Charge and grease on one surface: an antibody Fv against a bacterial DUF2087 domain-containing protein

The target is a DUF2087 domain-containing protein from bacteria, and the site on it poses a mixed chemical problem. A greasy patch on its helices sits beside acidic and basic side chains, and a nearby strand alternates negative and positive charges. A binder has to bury hydrophobic surface in one place and match charges a few residues away, without leaving either unpaired. Everything here, structures and binding effects alike, is computed; nothing was measured in a laboratory.

Target sequence: MPQLNLDDIPVAEQESILRAFFKEGPDGPLQSYPAQDKKKFVVLVQIAKMFELGTTYKALDVNLKIKSRFEDVATLRRDLIEFGLFERTPDGKEYRRLI
Starting binder, an antibody Fv: VH: QVQLPESGPRLVKPSETLSLTCSVSGESISSILNSWTWIRQHPGKGLEWIGNIHQTGGTIYSPSLKTRLTISIDTSKNQFYLRLNSATAADTAVYYCARGRIVVRIKRKGHGVIDVWGQGTTVTVSS VL: DIVMTQSPLSLPVTPGEPASISCRSSQSDPKWSRKIYADWYLQKPGQSPQLLIYLTSKRASGVPDRFSGSGSGTYFTLKISRVEAEDVGVYYCMQLRVAQATFGQGTKVEIK

Computed backbone of the complex, before any changes:
């Protein structure tokens, strides 16, 4: 059966990363931001879940939601785009969750 | 390895609820990197996406079906479900469950892809 | 909102010859700048669909190298360099955007 050529992250590893970086539970504050891209991806997917798929958000609204989870809003917002979880308009005023 | 058998009644009377179960095996349904998808195929026609559910219960539905559609998940049973209320003959189709997966393949970017499909189950809506 | 339009809808082939299927996305909102990708599926007779190509040009594991995908902008192409008898079935392009899957109408490939 054909399958994707991808780096898989097993559920047990996903859970380990989430426990390490969300000490107060997966819906609580992000304690620190990981250095490794694999761990960043898992953390960013968890952060993205507080946004509704397909809804357009103004940049201020995105900032306010991220601020509730982590102090360095600019880093997370930029990486949500860089890791393909969000897209934004060319003028940077609007954001939309993709995945 | 990962398998997605669909099950449920094959004959549904008009106005009744079409209900299907997808039983996920070979992988935990709890992955935050997956979404769980229903797709259907009308006789002699192409594929039509119905909706997705994420392991936390978040859903997104096809606009044409949204008012009649409920997708739900039971992580303890490793299953997700389709309910389509007020069935009509137009709902006669082969129904597939499928896995949507987030792929990190070009540098850092994630991309969604539907990579594993169930075998499909035929549901006929008829008097 | 998005429509994926395939051409041709029916493609009779002779084994050993090349085949080409095109797919166009109706992306109408330039407000969003992210690159569009297409995926390709084959549904062999009596089977469920199987993934052939993802991210426009990447072959899924186990897919023979006679299958290739390409695309630019909103236009995408699946090519089979030398068709084999086992390649018959219906080919679908698909765009997965905002968790919503949009399939083309399908291209039926059959031996003439």

Residues are numbered sequentially along each chain, not by an antibody scheme. In the starting model, VH lays Ile32 and Leu33 against the target's helical patch, around Phe41 and Val45. VH Arg108 pairs with target Asp37, and VH Gly110 shares a backbone-to-backbone hydrogen bond with target Phe83. VL covers the charged strand, mainly through Trp32. This starting design is the first parent; each candidate below is compared with the parent of its moment.

1. The first candidate carries one mutation, VH isoleucine 32 to leucine. In the parent, Ile32 makes a backbone hydrogen bond to target Gln14 and packs against Leu18 and Val45. Computed for this swap: weaker binding to the target, so the parent stays. Leu32 now rests on Gln14, Phe41 and Val42, the binder shifts, and both the Ile32 backbone bond and the neighboring Ser31 bond to Gln14 disappear. Since leucine is as greasy as isoleucine, the lost polar contacts with Gln14 are the likelier cause.

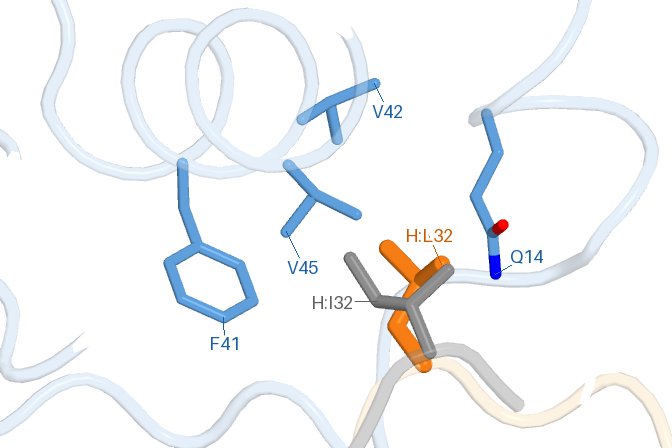
VH isoleucine 32 to leucine near target Gln14, Phe41, Val42 and Val45, with the old side chain gray, the new one orange and target residues blue. The close-ups each come from a single predicted structure, whose polar contacts are dashed; some don't hold up in repeat predictions, and the text doesn't count them.

2. The next candidate combines VH serine 28 to phenylalanine, arginine 105 to serine and glycine 110 to asparagine with VL alanine 60 to valine. In the parent, Ser28 sits near target Val11, Arg105 near Asn5 and Asp7, and Ala60 near Pro2, Gln3 and Asn5, all without firm contacts; Gly110 holds the backbone bond to Phe83. Let's talk about the four together: they are predicted to hurt binding badly, and the parent is kept. Asn110 packs on target Gly84 and Ile99, but the backbone bond is gone. Phe28 and Val60 find no lasting partner, Ser105 only nears Gln3, and the whole binder moves. The loss of the backbone bond may matter, but this candidate cannot separate it from the other changes.

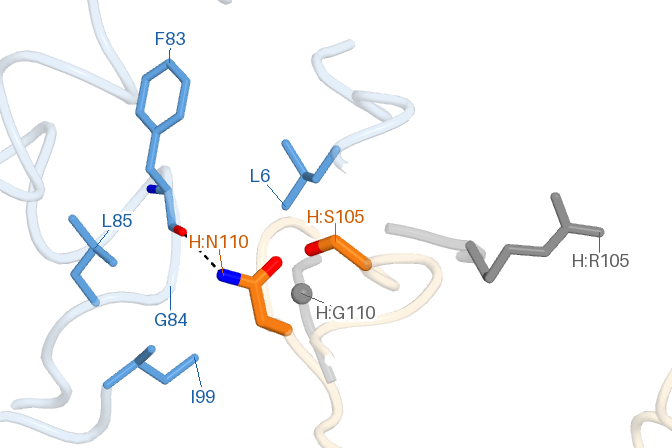
VH glycine 110 to asparagine and arginine 105 to serine, with target Leu6, Phe83, Gly84, Leu85 and Ile99.

3. Here a single mutation takes VH serine 30 to arginine. Ser30 has no steady contact with the target. Our model estimates that the change boosts binding, and the candidate becomes the new parent, carrying Arg30 forward. The new side chain forms a salt bridge with target Glu15. Two contacts elsewhere are lost: VH Lys109 no longer packs on Phe83, and VL Ala99 drops its backbone bond to Leu98. The likely gain is a positive charge placed opposite an acid that had no partner.

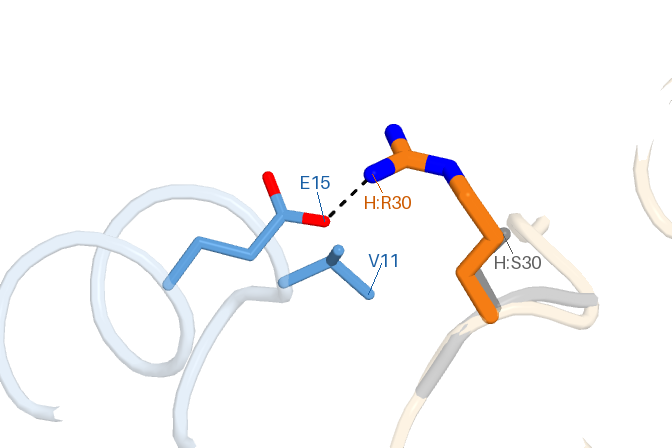
VH serine 30 to arginine, beside target Val11 and Glu15.

4. This candidate pairs VH arginine 30 to glutamine with VH arginine 108 to proline. In the parent, Arg30 bridges to target Glu15, while Arg108 packs on Asp37 and Phe83 and bridges to Asp37 and Glu82, despite lying close to the like-charged Lys40. Make both changes in this binder and predicted binding goes down steeply; the parent stands. Gln30 packs on Val11 and gains a backbone bond to Gln14, but Pro108 has no steady contact, and the binder shifts. Two positive charges facing acidic residues have been removed, which plausibly explains the drop, though not how much each one contributes.

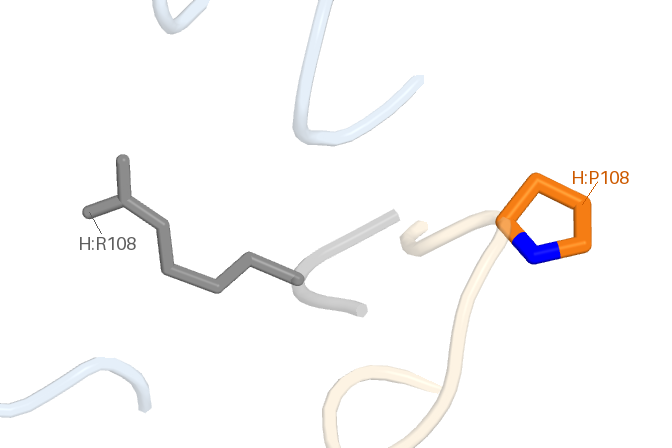
VH arginine 108 to proline, with no target residue close enough to be drawn.

5. Four mutations arrive together: VH serine 31 to asparagine, and VL tryptophan 32 to phenylalanine, arginine 97 to tyrosine and valine 98 to glutamine. In the parent, Ser31 hydrogen-bonds to target Gln14. Trp32 lies across Thr56, Glu87, Arg88, Thr89, Glu94, Tyr95 and Arg96. Arg97 sits close to Arg96, like charge against like, and Val98 packs on Gly54 and Arg96. Computationally, the binder carrying all four binds favorably compared with the parent, and it takes over as parent. Asn31 keeps the bond to Gln14 and adds packing on Val11, while Phe32 covers the same residues as the tryptophan did. Tyr97 hydrogen-bonds to Glu87 and Arg96 and packs on Glu87 and Leu98; Gln98 stays near the same loop without a firm hold. Relief of the charge clash at Arg96 is a reasonable guess at part of the benefit, but the four are not separated.

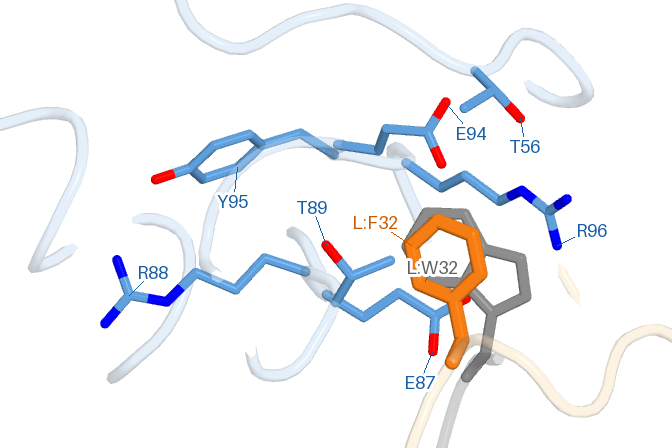
VL tryptophan 32 to phenylalanine, over target Thr56, Glu87, Arg88, Thr89, Glu94, Tyr95 and Arg96.

6. The lone mutation here is VL proline 30 to valine, at a residue with no steady target contact. For this variant, predicted affinity against the parent is far lower, and the parent is retained. Val30 does not contact the target either. Elsewhere VH Ser28 even gains packing on Val11, and VH Val104 on Phe41. The contacts do not explain the result.

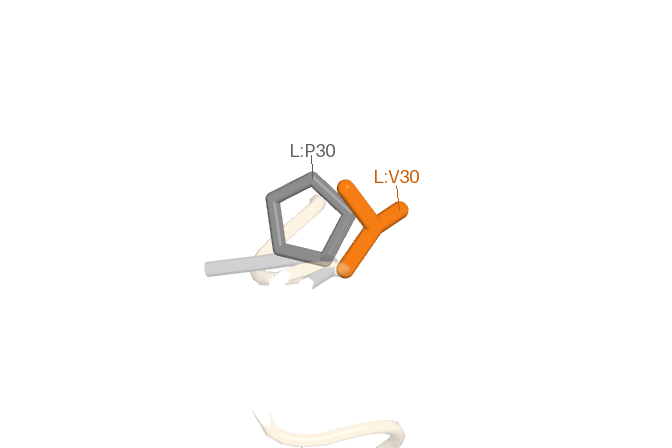
VL proline 30 to valine, with no target residue close enough to be drawn.

7. Next come VH isoleucine 32 to tryptophan, arginine 105 to tryptophan and glycine 112 to threonine, with VL tyrosine 97 to tryptophan. In the parent, Ile32 makes its backbone bond to target Gln14 and packs on Val45, Arg105 bridges to Asp7, and Gly112 lies near Ile99. Tyr97 bonds to Glu87 and Arg96 and packs on Glu87 and Leu98. Computed for this set: much weaker binding to the target, and no change of parent. The model cannot place this binder reliably, so there are no new contacts to interpret. Tryptophan is far larger than isoleucine and may not fit at position 32, but that is only one suspect among four.

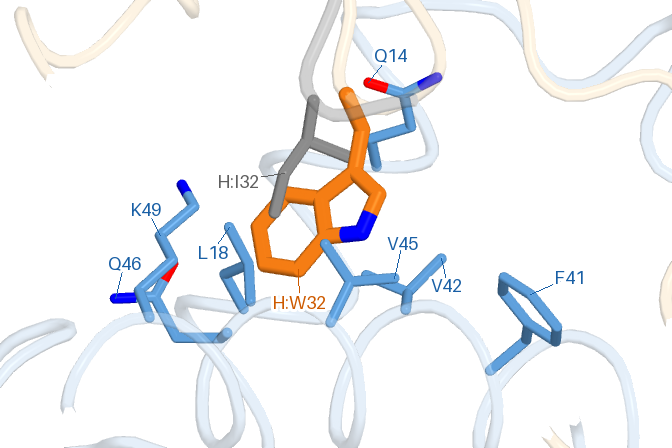
VH isoleucine 32 to tryptophan, with target Gln14, Leu18, Phe41, Val42, Val45, Gln46 and Lys49.

8. This candidate holds VH serine 28 to glutamate, isoleucine 32 to valine and leucine 33 to glutamate, plus VL arginine 34 to lysine. In the parent, Ser28 is near target Val11, Ile32 bonds to Gln14 through its backbone and packs on Val45, Leu33 packs on Leu6 and Phe41, and Arg34 bridges to Glu87. As for what the set does, the prediction is that it hurts binding severely, so the parent remains. Again no trustworthy placement emerges, and the new contacts are unknown. A negative charge at position 33, where leucine met greasy neighbors, is a likely contributor.

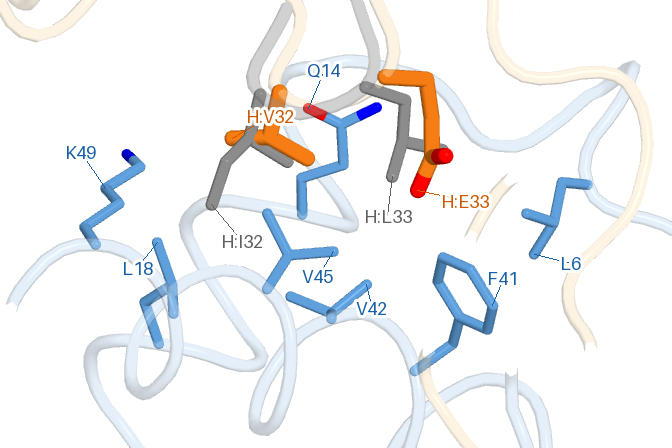
VH isoleucine 32 to valine and leucine 33 to glutamate, with target Leu6, Gln14, Leu18, Phe41, Val42, Val45 and Lys49.

9. All four mutations now fall in VH: arginine 30 to tyrosine, isoleucine 32 to valine, isoleucine 60 to asparagine and valine 104 to arginine. In the parent, Arg30 packs on target Val11 and bridges to Glu15, Ile32 holds Gln14 and Val45, Ile60 packs on Leu53, and Val104 packs on Leu4 and Leu6. Our model estimates that the combination diminishes binding greatly, leaving the parent in place. Tyr30 merely hovers near Val11, Glu15 and Pro26. Val32 makes backbone bonds to Gln14 and Lys49 and packs on Gln14 and Leu18, Asn60 still packs on Leu53, and Arg104 bridges to Asp8 and packs on Phe41. The pose shifts, and VH Arg108 loses its bridge to Glu82. Tyrosine has no charge to offer Glu15, which may be part of the cost.

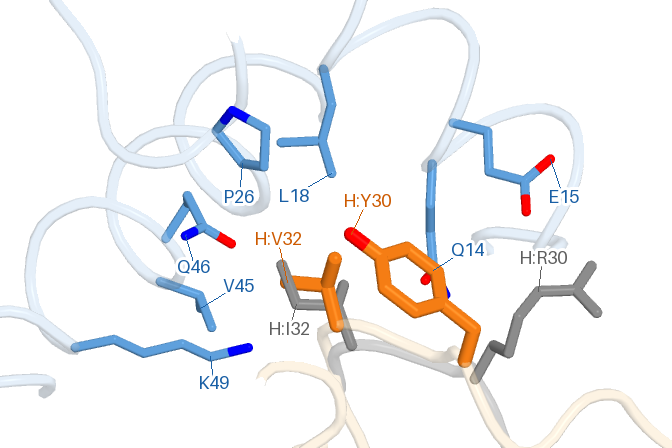
VH isoleucine 32 to valine and arginine 30 to tyrosine, near target Gln14, Glu15, Leu18, Pro26, Val45, Gln46 and Lys49.

10. Two mutations come together, VH threonine 56 to aspartate and VL alanine 99 to phenylalanine. Thr56 packs on target Lys49, while Ala99 sits near Leu53 and Leu98 without firm contact. With both in the binder, predicted binding goes up, and this candidate becomes the parent. Phe99 packs on target Ile99; Asp56 stays near Lys49 but makes no steady contact. In VH, Ser28 now packs on Val11, Leu33 regains Val45, and Ile32 adds a backbone bond to Lys49, while His54 gives up its packing there. Phenylalanine offers Ile99 more greasy surface than alanine can, a possible source of the gain, but the two mutations are not tested apart.

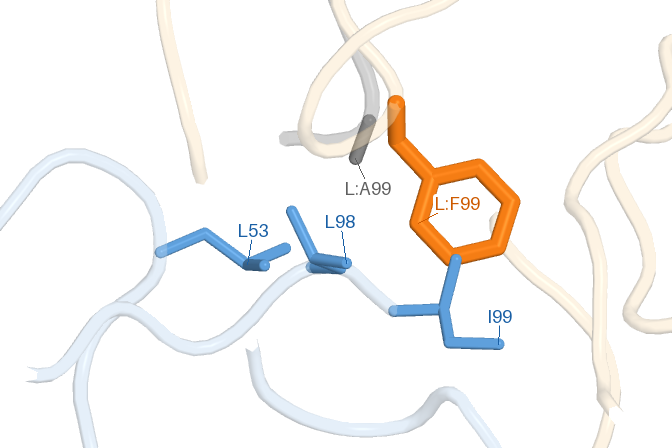
VL alanine 99 to phenylalanine, with target Leu53, Leu98 and Ile99.

11. The pair here is VH arginine 108 to threonine and VH glycine 112 to lysine. Arg108 packs on target Leu6 and Phe83 and bridges to Asp37 and Glu82, with Lys40 close by; Gly112 is only near Ile99. Computationally, this binder binds far less favorably than the parent, which is kept. Thr108 just approaches Gly84, and Lys112 is no better engaged than the glycine was. VH Lys109 gains a bridge to Glu87, yet VH Ile32 loses its packing on Leu18 and Val42. The simplest inference is that threonine cannot replace the positive charge facing Asp37 and Glu82.

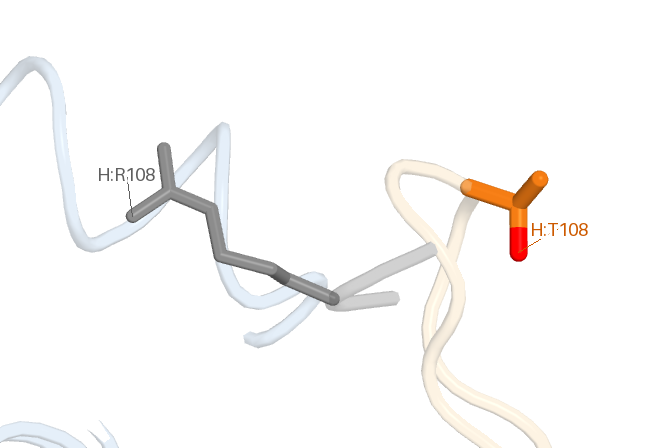
VH arginine 108 to threonine, with no target residue close enough to be drawn.

12. This set joins VH arginine 30 to tyrosine, glutamine 55 to aspartate and valine 103 to leucine with VL glutamine 98 to tyrosine. In the parent, Arg30 packs on target Val11 and bridges to Glu15, Gln55 hydrogen-bonds to and packs on Lys49, and Val103 lies near Asp7. Gln98 packs on Leu53 and Leu98, and its side chain bonds to the backbone of Arg97. Predicted affinity relative to the parent: much lower, with nothing carried forward. Asp55 does form a salt bridge with Lys49, and Tyr98 packs on Leu53, Gly54, Arg96 and Leu98 but loses the bond to Arg97. Leu103 has no steady contact, and Tyr30 only nears Val11 and Glu15. Losing the charge pair with Glu15 may again contribute, though the blame is shared among four changes.

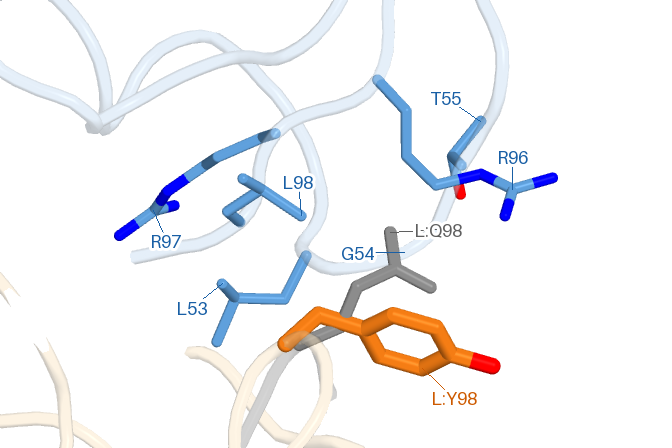
VL glutamine 98 to tyrosine, with target Leu53, Gly54, Thr55, Arg96, Arg97 and Leu98.

13. Two VH mutations are combined, leucine 33 to arginine and glycine 110 to valine. Leu33 packs on target Asp7, Phe41 and Val45, and Gly110 keeps its backbone bond to Phe83. Computed for the pair: far weaker binding to the target; the parent holds. Arg33 packs only on Leu6. Val110 packs on Phe83 and Gly84, but the backbone bond is lost, and VH Asn31 lets go of both Val11 and Gln14. A charged side chain is a poor substitute for leucine against Phe41 and Val45, which probably accounts for some of the loss.

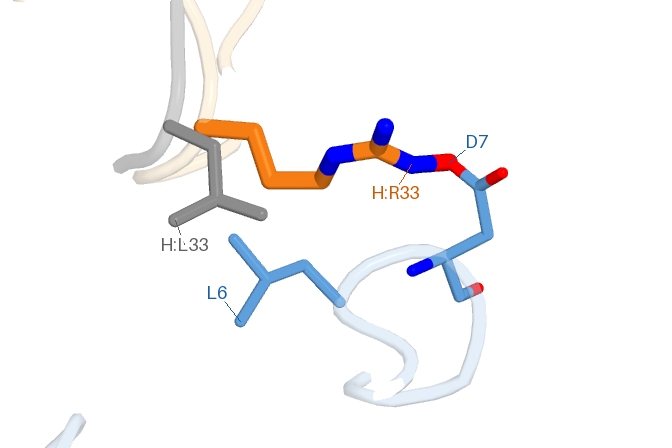
VH leucine 33 to arginine, with target Leu6 and Asp7.

14. Now VH serine 28 to asparagine, isoleucine 32 to valine and arginine 108 to histidine are joined by VL phenylalanine 99 to valine. In the parent, Ser28 packs on target Val11. Ile32 makes backbone bonds to Gln14 and Lys49 and packs on Leu18, Val42 and Val45. Arg108 bridges to Asp37 and Glu82, and Phe99 packs on Ile99. Taken as a group, these changes are predicted to hurt binding heavily, and the parent is unchanged. Asn28 still packs on Val11, and Val32 keeps Gln14 and Val45 but loses Leu18, Val42 and the Lys49 bond. Val99 turns to Gly54 and Leu98, and His108 only nears Glu82 and its neighbors. Histidine is shorter than arginine and often uncharged, so the lost bridges are a fair suspect.

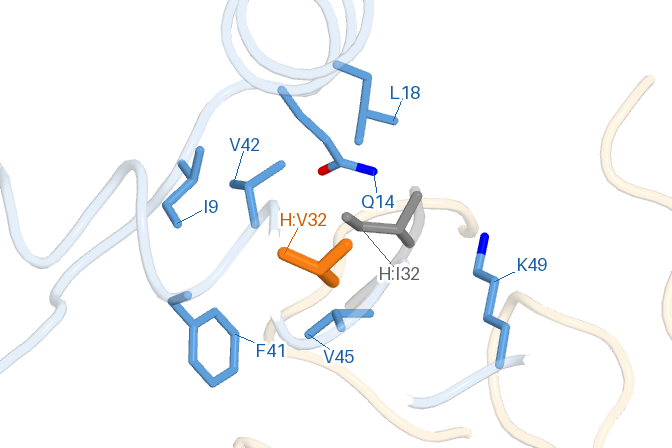
VH isoleucine 32 to valine, with target Ile9, Gln14, Leu18, Phe41, Val42, Val45 and Lys49.

15. One mutation stands alone here, VH glycine 110 to asparagine, at the residue whose backbone bonds to the backbone of target Phe83. Our model estimates that it diminishes binding strongly, so the parent stays. Asn110 packs on Gly84, and its side chain bonds to the backbone of Phe83 and Gly84, but the original backbone pairing is gone. The binder shifts, and VH Asn31 loses Val11 and Gln14. The added bulk probably cannot be accommodated without that movement, and the new bonds do not make up for it.

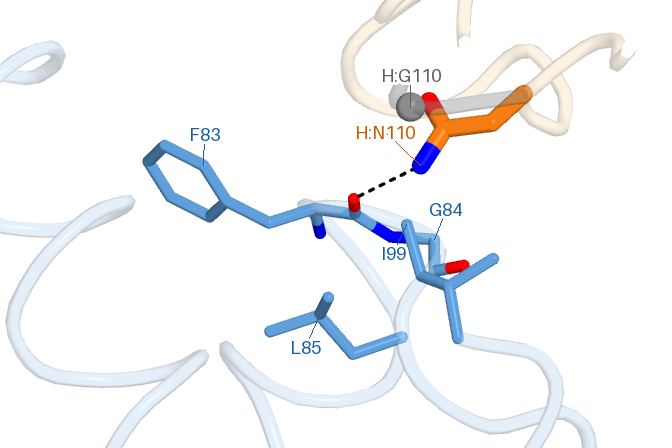
VH glycine 110 to asparagine, with target Phe83, Gly84, Leu85 and Ile99.

16. This candidate has VH isoleucine 32 to leucine and histidine 54 to phenylalanine, with VL glutamine 98 to valine and phenylalanine 99 to glycine. In the parent, Ile32 bonds to target Gln14 and Lys49 and packs on Leu18, Val42 and Val45, and His54 hydrogen-bonds to Lys49 and Arg97. Gln98 packs on Leu53 and Leu98 and bonds to the Arg97 backbone, and Phe99 packs on Ile99. Put all four into the binder and predicted binding stays about where it was; the parent is not replaced. Leu32 keeps the Gln14 backbone bond and packs on Val45 and Lys49, Phe54 packs on Leu53, and Val98 packs on Gly54 and Leu98. Gly99 is merely near Leu98, while VH Asp56 now bridges to Lys49. Gains and losses may cancel, but the contacts cannot show which offsets which.

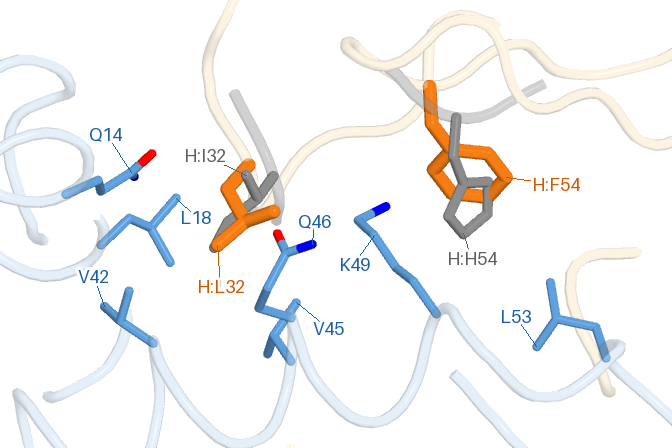
VH isoleucine 32 to leucine and histidine 54 to phenylalanine, with target Gln14, Leu18, Val42, Val45, Gln46, Lys49 and Leu53.

The best design overall is therefore the parent set by the tenth candidate. It carries Arg30, Asn31 and Asp56 in VH, and Phe32, Tyr97, Gln98 and Phe99 in VL. Its binding is predicted to be far better than that of the starting design.

Final binder: VH: QVQLPESGPRLVKPSETLSLTCSVSGESIRNILNSWTWIRQHPGKGLEWIGNIHQDGGTIYSPSLKTRLTISIDTSKNQFYLRLNSATAADTAVYYCARGRIVVRIKRKGHGVIDVWGQGTTVTVSS VL: DIVMTQSPLSLPVTPGEPASISCRSSQSDPKFSRKIYADWYLQKPGQSPQLLIYLTSKRASGVPDRFSGSGSGTYFTLKISRVEAEDVGVYYCMQLYQFQATFGQGTKVEIK

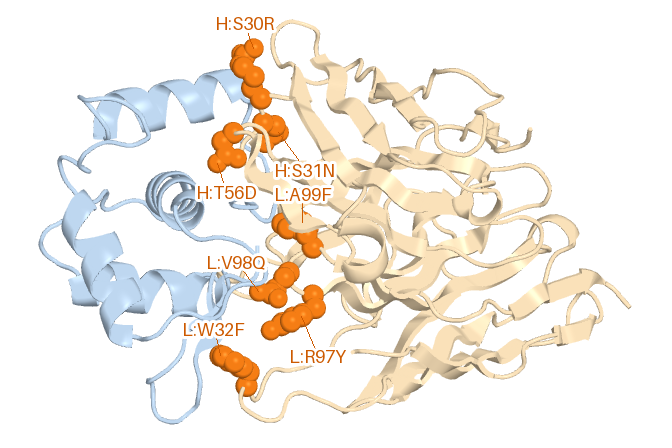
The whole final complex, with the target pale blue, the binder pale orange and the side chains that differ from the start shown as orange spheres.

What does this target want from a binder? The predictions favor positive charge at two VH positions. Arginine at 30, facing Glu15, helps on its own, and the candidates that replace it all fare far worse, though always with other changes. Arginine at 108, facing Asp37 and Glu82, shows the same pattern with proline, threonine and histidine, again never alone. VH 110 favors glycine: asparagine by itself is heavily penalized. VH 33 appears to want a greasy side chain, since both charged replacements appear in poor candidates. At VH 32, isoleucine is the safest choice; leucine alone is worse, though tolerated in one combination, and valine and tryptophan appear only in failing sets. On VL, an aromatic residue at 32 covers the charged strand, and tyrosine at 97 avoids setting arginine against Arg96. VL 98 and 99 look more forgiving, with their best side chains unsettled. VL proline 30 is best left alone, for reasons the contacts do not reveal. Above all, the predictions warn against trading away matched charges, putting charge into the greasy patch, or adding bulk where the backbones meet.